Side-chain swaps in a nanobody against a cupin domain protein

The target is a cupin domain-containing protein from Micrococcales: MNIEPVLPTTKNPPERFAGDVWLDPIAMPHEEGQTMVVATVRFAPGARTAWHSHEYGQYLRVTQGIGRFGTRDGKIIEVHPGQTLYTPPGEEHWHAAAPGCFMEHIAMLQNGEDPSTLQRARHPRLRPRREGHGSP

The starting nanobody, numbered sequentially along its chain, is: QVQLQESGGGLVQAGGSLRLSCAVSGIDIDGGFIYWYRQAPGKQRELVAIIIDETYIRYADSAKGRFTISRDNTKNTVYLQMDNLKPEDTAVYYCNAYDSMKRYWGQGTQVTVSS

In silico complex, binder last:
């Protein structure tokens, strides 16, 4: 057994985030067949992700501040420190700090192994759906 | 936009050597794990090697003692030096990286080892 390597903090790219968001990796794959990744994600006030989804879903545990998480149907869930949100496979959503708040959450997800599935996930579709939800 | 591009594959006789390159754009390689995988015809993709930096390198058992992973941060490129190649090493070799927890693959480079 080994202590997981400490990686440098990275700032997430502006094409997938609005405002300032930083990521600290916690756990990365080390062995054949592992696809799980875990990171701490920190949001400045007013910061949010773009719309996205994950093939195998995602767990989001808020550790500091107050998180807001939205789905395409207009549902918004407020999540507090010590609570964990589960996002099902294929469900499009965004993450944000609540107004006037910082927010920190741990994100935990598995990645797909199929290259064709990964190619679709590389470029989250923000436009358009058959239901007319393509423009936020 | 994260992109990975493998190169350096080809045909080589058993016992020979090749050096593969993975040129990365859109992220700094110094900020995370870079992986080499391979996939032989009719087989599942398998892990070959992992690098973060000079102090964290891992090899699959099939690669230990024969393959060396390295990086050049000024070129944002990861290398796989493959020595003492065997016919069993014949596969398409892929590099893989993560950005904001999202997994990215290159298109692969073919390595063929003749007996």
């Amino acid at each position: 057994m080994n202590i997981e390597p400490v990686l440098p903090t990275t700032k997430n790219p502006p094409e997938r985030f609005a405002g300032d968001v930083w990521l600290d990796p916690i756990a990365m794959p080390h062995e054949e067949g592992q696809t799980m990744v875990v990171a701490t994600v920190r949001f400045a006030p007013g910061a949010r992700t773009a719309w996205h989804s994950h093939e195998y879903g995602q767990y989001l545990r808020v550790t500091q501040g107050i998180g807001r998480f939205g789905t395409r149907d207009g549902k918004i869930i407020e999540v507090h420190p010590g609570q964990t949100l589960y996002t099902p496979p294929g469900e499009e959503h965004w993450h944000a700090a609540a107004p006037g708040c910082f927010m920190e959450h741990i994100a935990m997800l598995q990645n797909g192994e199929d290259p064709s599935t990964l190619q679709r996930a590389r470029h989250p579709r923000l436009r358009p759906r058959r239901e007319g939800h393509g423009s936020p | 936009q994260v992109q990975l591009q493998e190169s350096g594959g080809g045909l080589v006789q058993a016992g020979g050597s090749l050096r593969l390159s993975c040129a990365v754009s859109g992220i700094d390689i110094d900020g995370g794990f870079i992986y080499w995988y391979r996939q032989a015809p009719g087989k599942q993709r398998e892990l070959v090697a992992i690098i973060i930096d000079e102090t964290y390198i891992r090899y699959a058992d099939s690669a230990k003692g024969r393959f060396t992973i390295s990086r050049d941060n000024t070129k944002n490129t990861v290398y796989l030096q493959m020595d003492n190649l065997k016919p069993e090493d014949t596969a398409v070799y892929y590099c893989n990286a993560y950005d904001s927890m999202k997994r990215y693959w290159g298109q692969g480079t073919q390595v063929t080892v003749s007996s």

All structures and effects described here are computed by a prediction model, not measured, and may not reflect real binding.

Is I52L/Y56F/R58K, in the binder's CDR2, a neutral change as far as binding goes? No, it is predicted to be beneficial, and this variant becomes the current lead. L52 rests on the target's P5 and L7, as isoleucine did. F56 stays against the target's H30 but gives up tyrosine's hydrogen bond to it and the contact with P5. Where R58 had no steady partner, K58 forms a salt bridge with the target's E31, a plausible source of the gain.

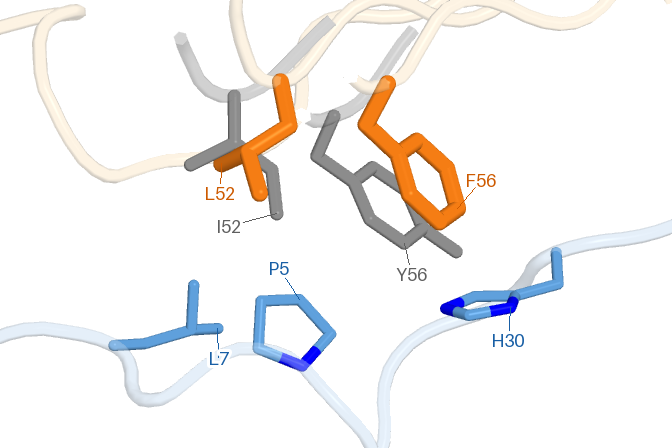
I52L and Y56F near the target's P5, L7 and H30, with old side chains gray, new ones orange and target residues blue. Dashes in these pictures mark polar contacts in a single prediction; the text follows the consensus of the predictions, so the two can differ.

Would the I50K/D99W variant outcompete the current lead for the target? No, it would plausibly lose by far, and no reliable pose emerges. In the lead, I50 of CDR2 lies against the target's H30, while D99 of CDR3 pairs with the target's R16. Burying a lysine or replacing that acid with a bulky ring could each be costly.

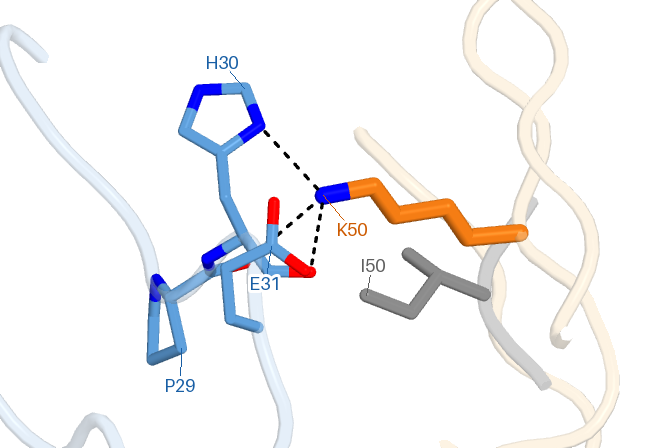
I50K beside the target's P29, H30 and E31.

Does S100V/K102W/R103P, in CDR3, weaken the interaction with the target? No, the modelled interaction tightens, and these swaps are carried forward. V100 trades serine's hydrogen bonds to the target's N12 and R16 for contact with T10, L23 and P25. W102 spreads over the target's P13, F17 and L23 as well as R16, which lysine already touched. P103 stays against the target's N111 but loses arginine's salt bridge to E113. Covering nonpolar surface seems to outweigh the lost polar bonds, and the binder's Y104 also gains a hydrogen bond to R16.

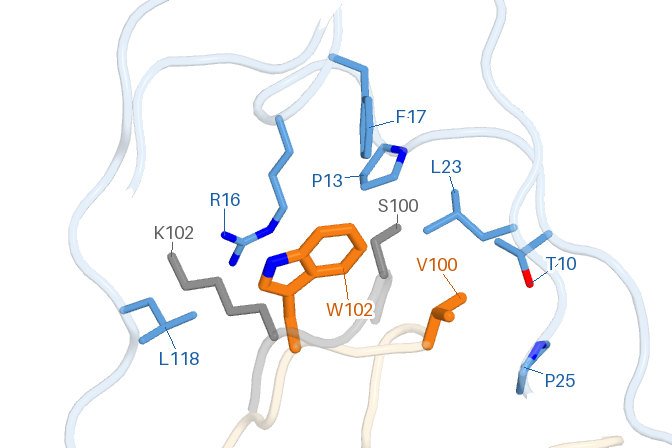
K102W and S100V among the target's T10, P13, R16, F17, L23 and P25.

Is F56L/Y104K neutral for binding? No, it is expected to be detrimental, so the lead stands. In CDR2, the smaller L56 no longer holds contact with the target's H30. In CDR3, K104 replaces a hydrogen bond to the target's R16 with a nearby positive charge, which probably repels it.

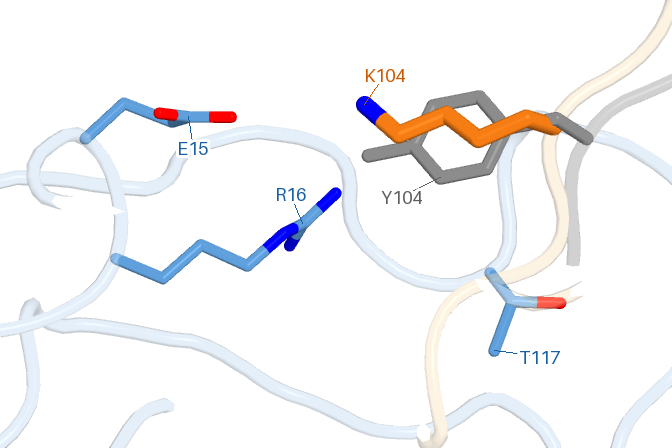
Y104K near the target's E15, R16 and T117.

Would G31K/I50V/Y98K outcompete the current lead? No, it would plausibly lose. K31 in CDR1 reaches the target's P8, which glycine only grazed, and V50 still meets the target's H30. K98 in CDR3 keeps tyrosine's contacts with the target's M28 and P29 but exchanges V37 for N111. Several binder framework contacts also disappear, so the cause is hard to place.

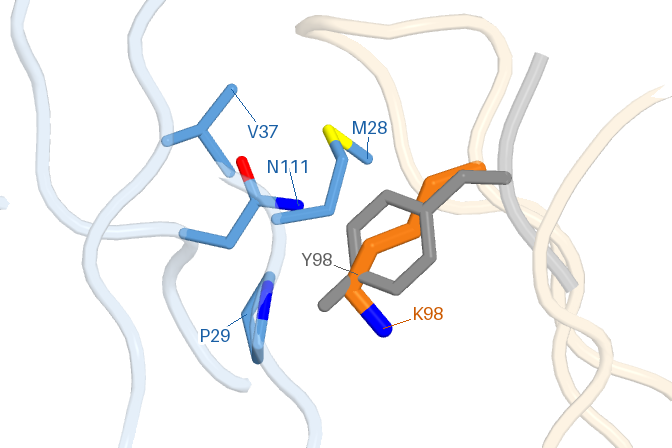
Y98K with the target's M28, P29, V37 and N111.

Does Y35N/K58G/Y104F weaken the interaction? Yes, the prediction is much weaker, with no dependable pose. The swaps remove side chains that bond to the target in the lead: Y35 of CDR1 to the P29 backbone, K58 to E31 and the H30 backbone, and Y104 to R16. Losing these anchors together may be too much.

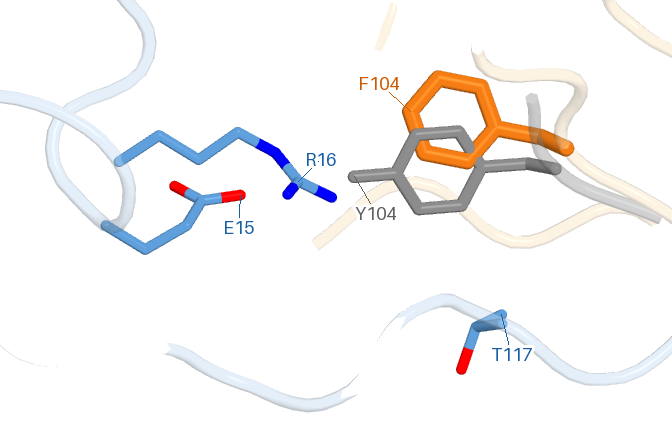
Y104F, laid onto the earlier design's pose, near the target's E15, R16 and T117.

Is L52Y/M101F/W102M a neutral change? No, it is computed to be detrimental. Y52 touches the same target residues as leucine, P5 and L7. F101 in CDR3 adds the target's L23 and V41 to methionine's contacts. M102, however, retains only the target's R16, letting go of P13, F17 and L23, and that lost coverage may explain the decline.

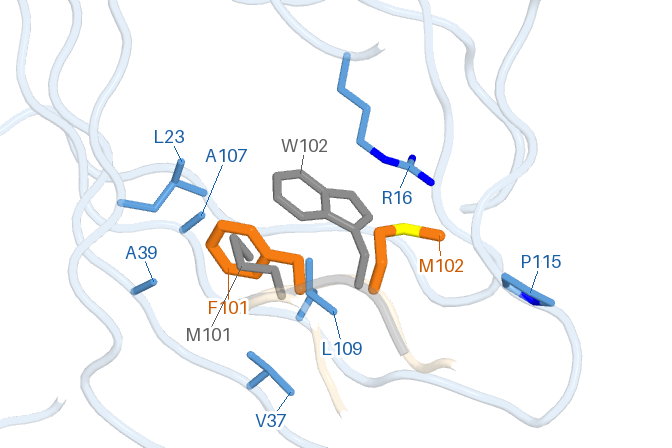
M101F and W102M near the target's R16, L23, V37, A39, A107 and L109.

Would G32A/M101F outcompete the current lead? Yes, plausibly it would, and it takes over as the lead. Position 32 in CDR1 has no steady target contact as either residue. F101 keeps methionine's contacts with the target's V37, A39, A107 and L109 and extends to V41. An aromatic ring should suit these nonpolar strands, which suggests the previous variant suffered from its other swaps, though A32 may contribute here indirectly.

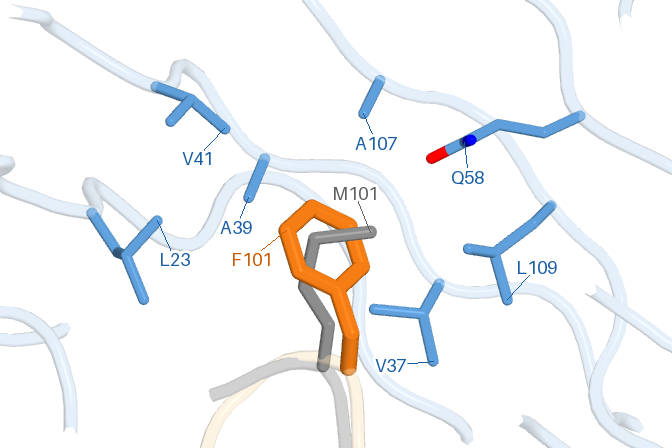
M101F against the target's V37, A39, V41, A107 and L109.

Does D30S/G31T/Y98K weaken the interaction? Yes, it is predicted to weaken it greatly. In CDR1, position 30 remains without a steady partner, and T31 merely brushes the target's P8 and T10. K98 keeps the target's M28 and P29 but loses V37. These small contact changes do not account for so large a drop.

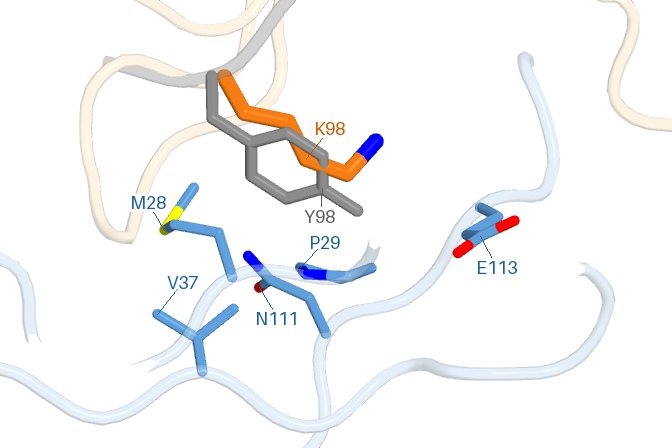
Y98K near the target's M28, P29, V37, N111 and E113.

Is F33M/K58R/P103Q neutral as far as binding goes? No, it is expected to be highly detrimental. F33 in CDR1 spans the target's L7, M28 and H30, whereas methionine reaches only M28. R58 loses lysine's hydrogen bonds to the target's H30 and its salt bridge to E31, so positive charge alone appears insufficient. Q103 bonds to the target's G112 backbone but gives up proline's contacts with N111 and P115.

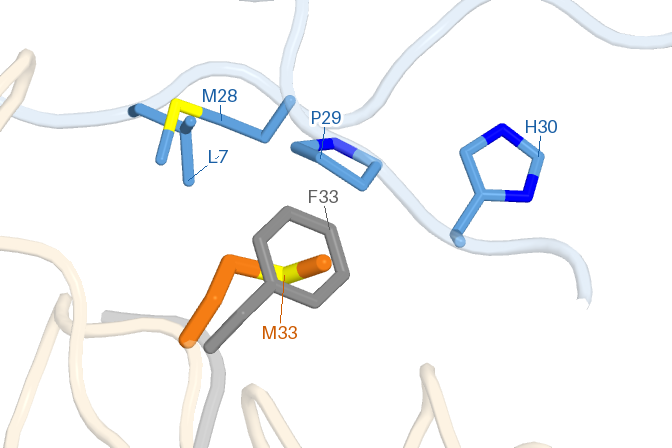
F33M beside the target's L7, M28, P29 and H30.

Would D30S/D53T/Y98K outcompete the current lead? Plausibly not; they look evenly matched, and the lead is kept. S30 again has no steady contact, and K98 again loses the target's V37. T53 in CDR2 grazes the target's V6, L7 and P8, where aspartate had no steady partner, while the binder's F33 shifts from H30 toward P8 and P25. Lysine at 98 thus seems tolerable in some settings. The contrast with D30S/G31T/Y98K points to G31T hurting, D53T compensating, or both.

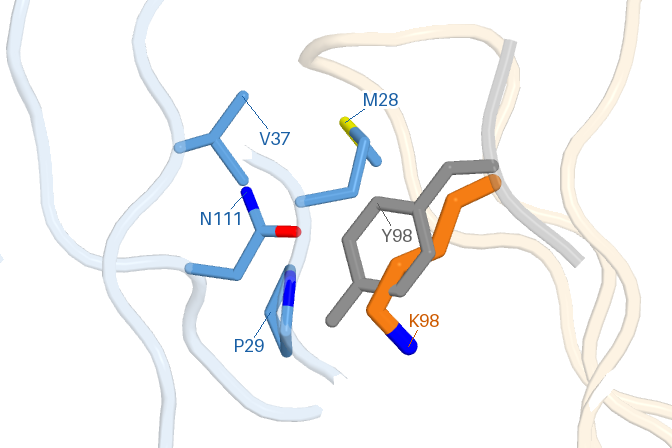
Y98K alongside the target's M28, P29, V37 and N111.

Does K58Y/V100I/W102Q weaken the interaction? Yes, the modelled interaction weakens sharply, and no trustworthy pose is found. Tyrosine cannot reproduce the K58 salt bridge to the target's E31, and glutamine lacks the broad ring that W102 lays over the target's P13, R16, F17 and L23. Isoleucine adds bulk where V100 meets the target's L23 and P25, but its share is unknown.

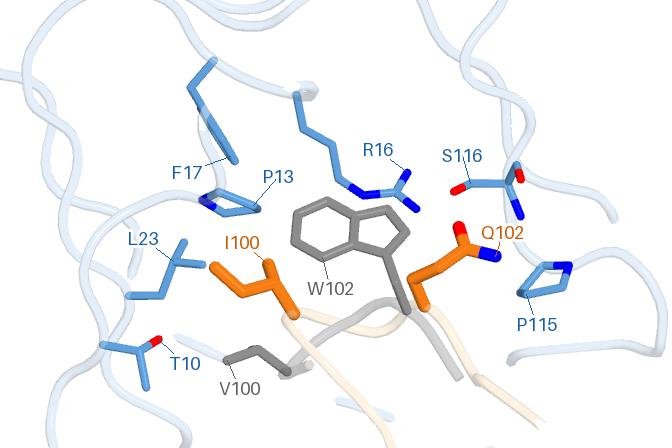
V100I and W102Q, laid onto the earlier design's pose, near the target's T10, P13, R16, F17 and L23.

Is G31R/Y35R/D99N a neutral change? No, it is predicted to be detrimental. R31 reaches the target's P8, and N99, like the lead's aspartate, hardly touches the target. R35 preserves the hydrogen bond to the target's P29 backbone but loses tyrosine's packing on that proline, hinting that the ring matters too. The binder's Y104 also loses its bond to the target's R16.

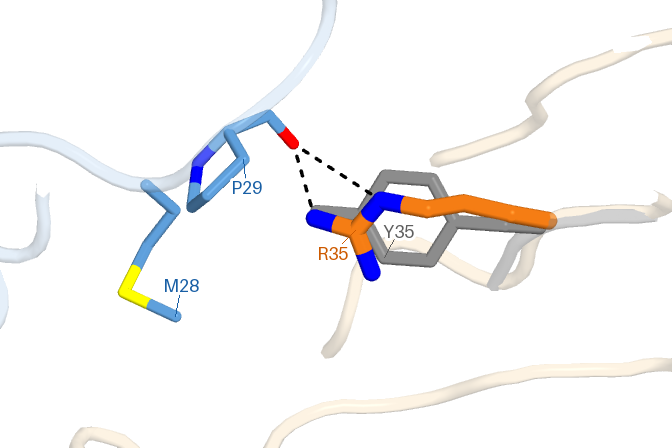
Y35R next to the target's M28 and P29.

Would I50V/Y98W/V100E outcompete the current lead? No, it would plausibly lose by a wide margin, and the pose shifts. V50 still touches the target's H30, while the larger W98 exchanges the target's P29 for N111. E100 leaves the target's P25 and sits against F17 and L23, nonpolar neighbours that probably suit an acid poorly. The binder's F101 also loses its backbone hydrogen bond to the target's N111.

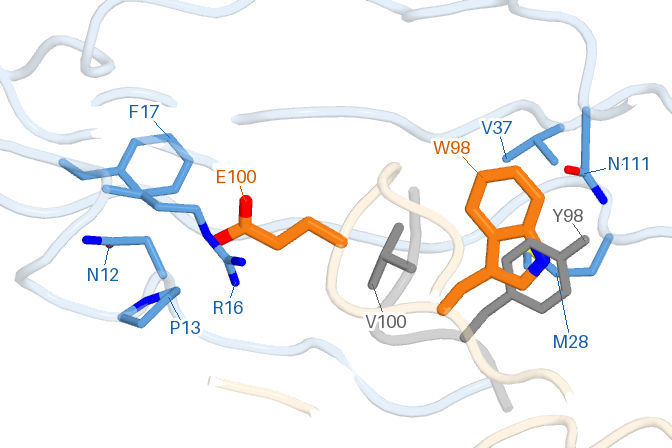
V100E and Y98W near the target's R16, F17, M28, V37 and N111.

Does K58L/F101Y/Y104L weaken the interaction? Yes, it is expected to weaken it severely, leaving no credible pose. Leucine can supply neither the K58 salt bridge to the target's E31 nor the Y104 hydrogen bond to the target's R16. Y101 would bring a hydroxyl to the nonpolar patch that phenylalanine occupies, possibly adding to the cost.

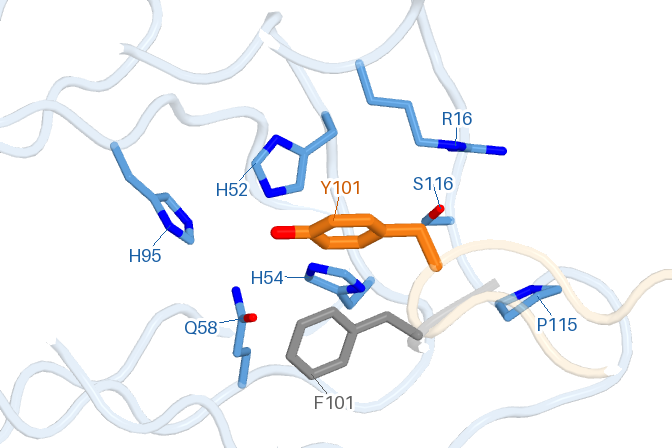
F101Y, laid onto the earlier design's pose, with the target's R16, H52, H54, Q58 and H95.

The best design overall combines I52L/Y56F/R58K, S100V/K102W/R103P and G32A/M101F. It is predicted to bind far better than the start, with a confidently modelled interface: QVQLQESGGGLVQAGGSLRLSCAVSGIDIDGAFIYWYRQAPGKQRELVAIILDETFIKYADSAKGRFTISRDNTKNTVYLQMDNLKPEDTAVYYCNAYDVFWPYWGQGTQVTVSS

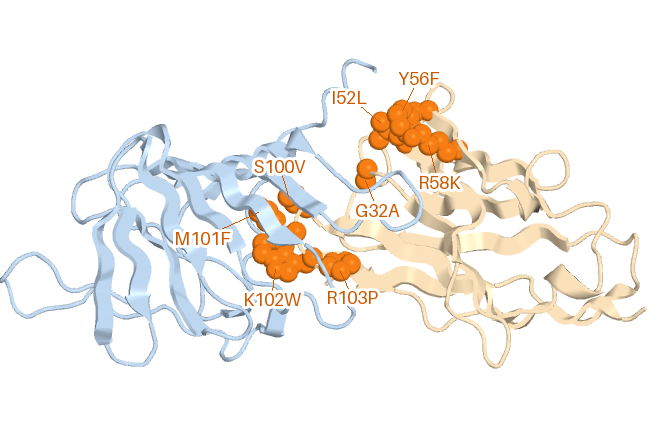
The final complex, with the target pale blue, the binder pale orange and side chains that differ from the start as orange spheres.

What does this target want from a binder? The predictions favor a largely nonpolar CDR3: valine at 100 against the target's L23 and P25, phenylalanine at 101 on the strands around V37 and L109, tryptophan at 102 across P13, R16 and F17, and proline at 103 by N111 and P115. They also favor the binder's F33, I50, L52, F56 and Y98 covering the target's P5, L7 and M28 to H30, although position 98 shows some tolerance. The preferred polar anchors are the binder's Y35 to the target's P29 backbone, K58 to H30 and E31, and Y104 to R16.

The predictions argue against giving up the rings at binder positions 33, 35, 56 and 102, replacing K58, putting an acid at 100, or placing a positive charge at 104 beside the target's R16. Since every variant combines swaps, each preference for a single position remains an inference.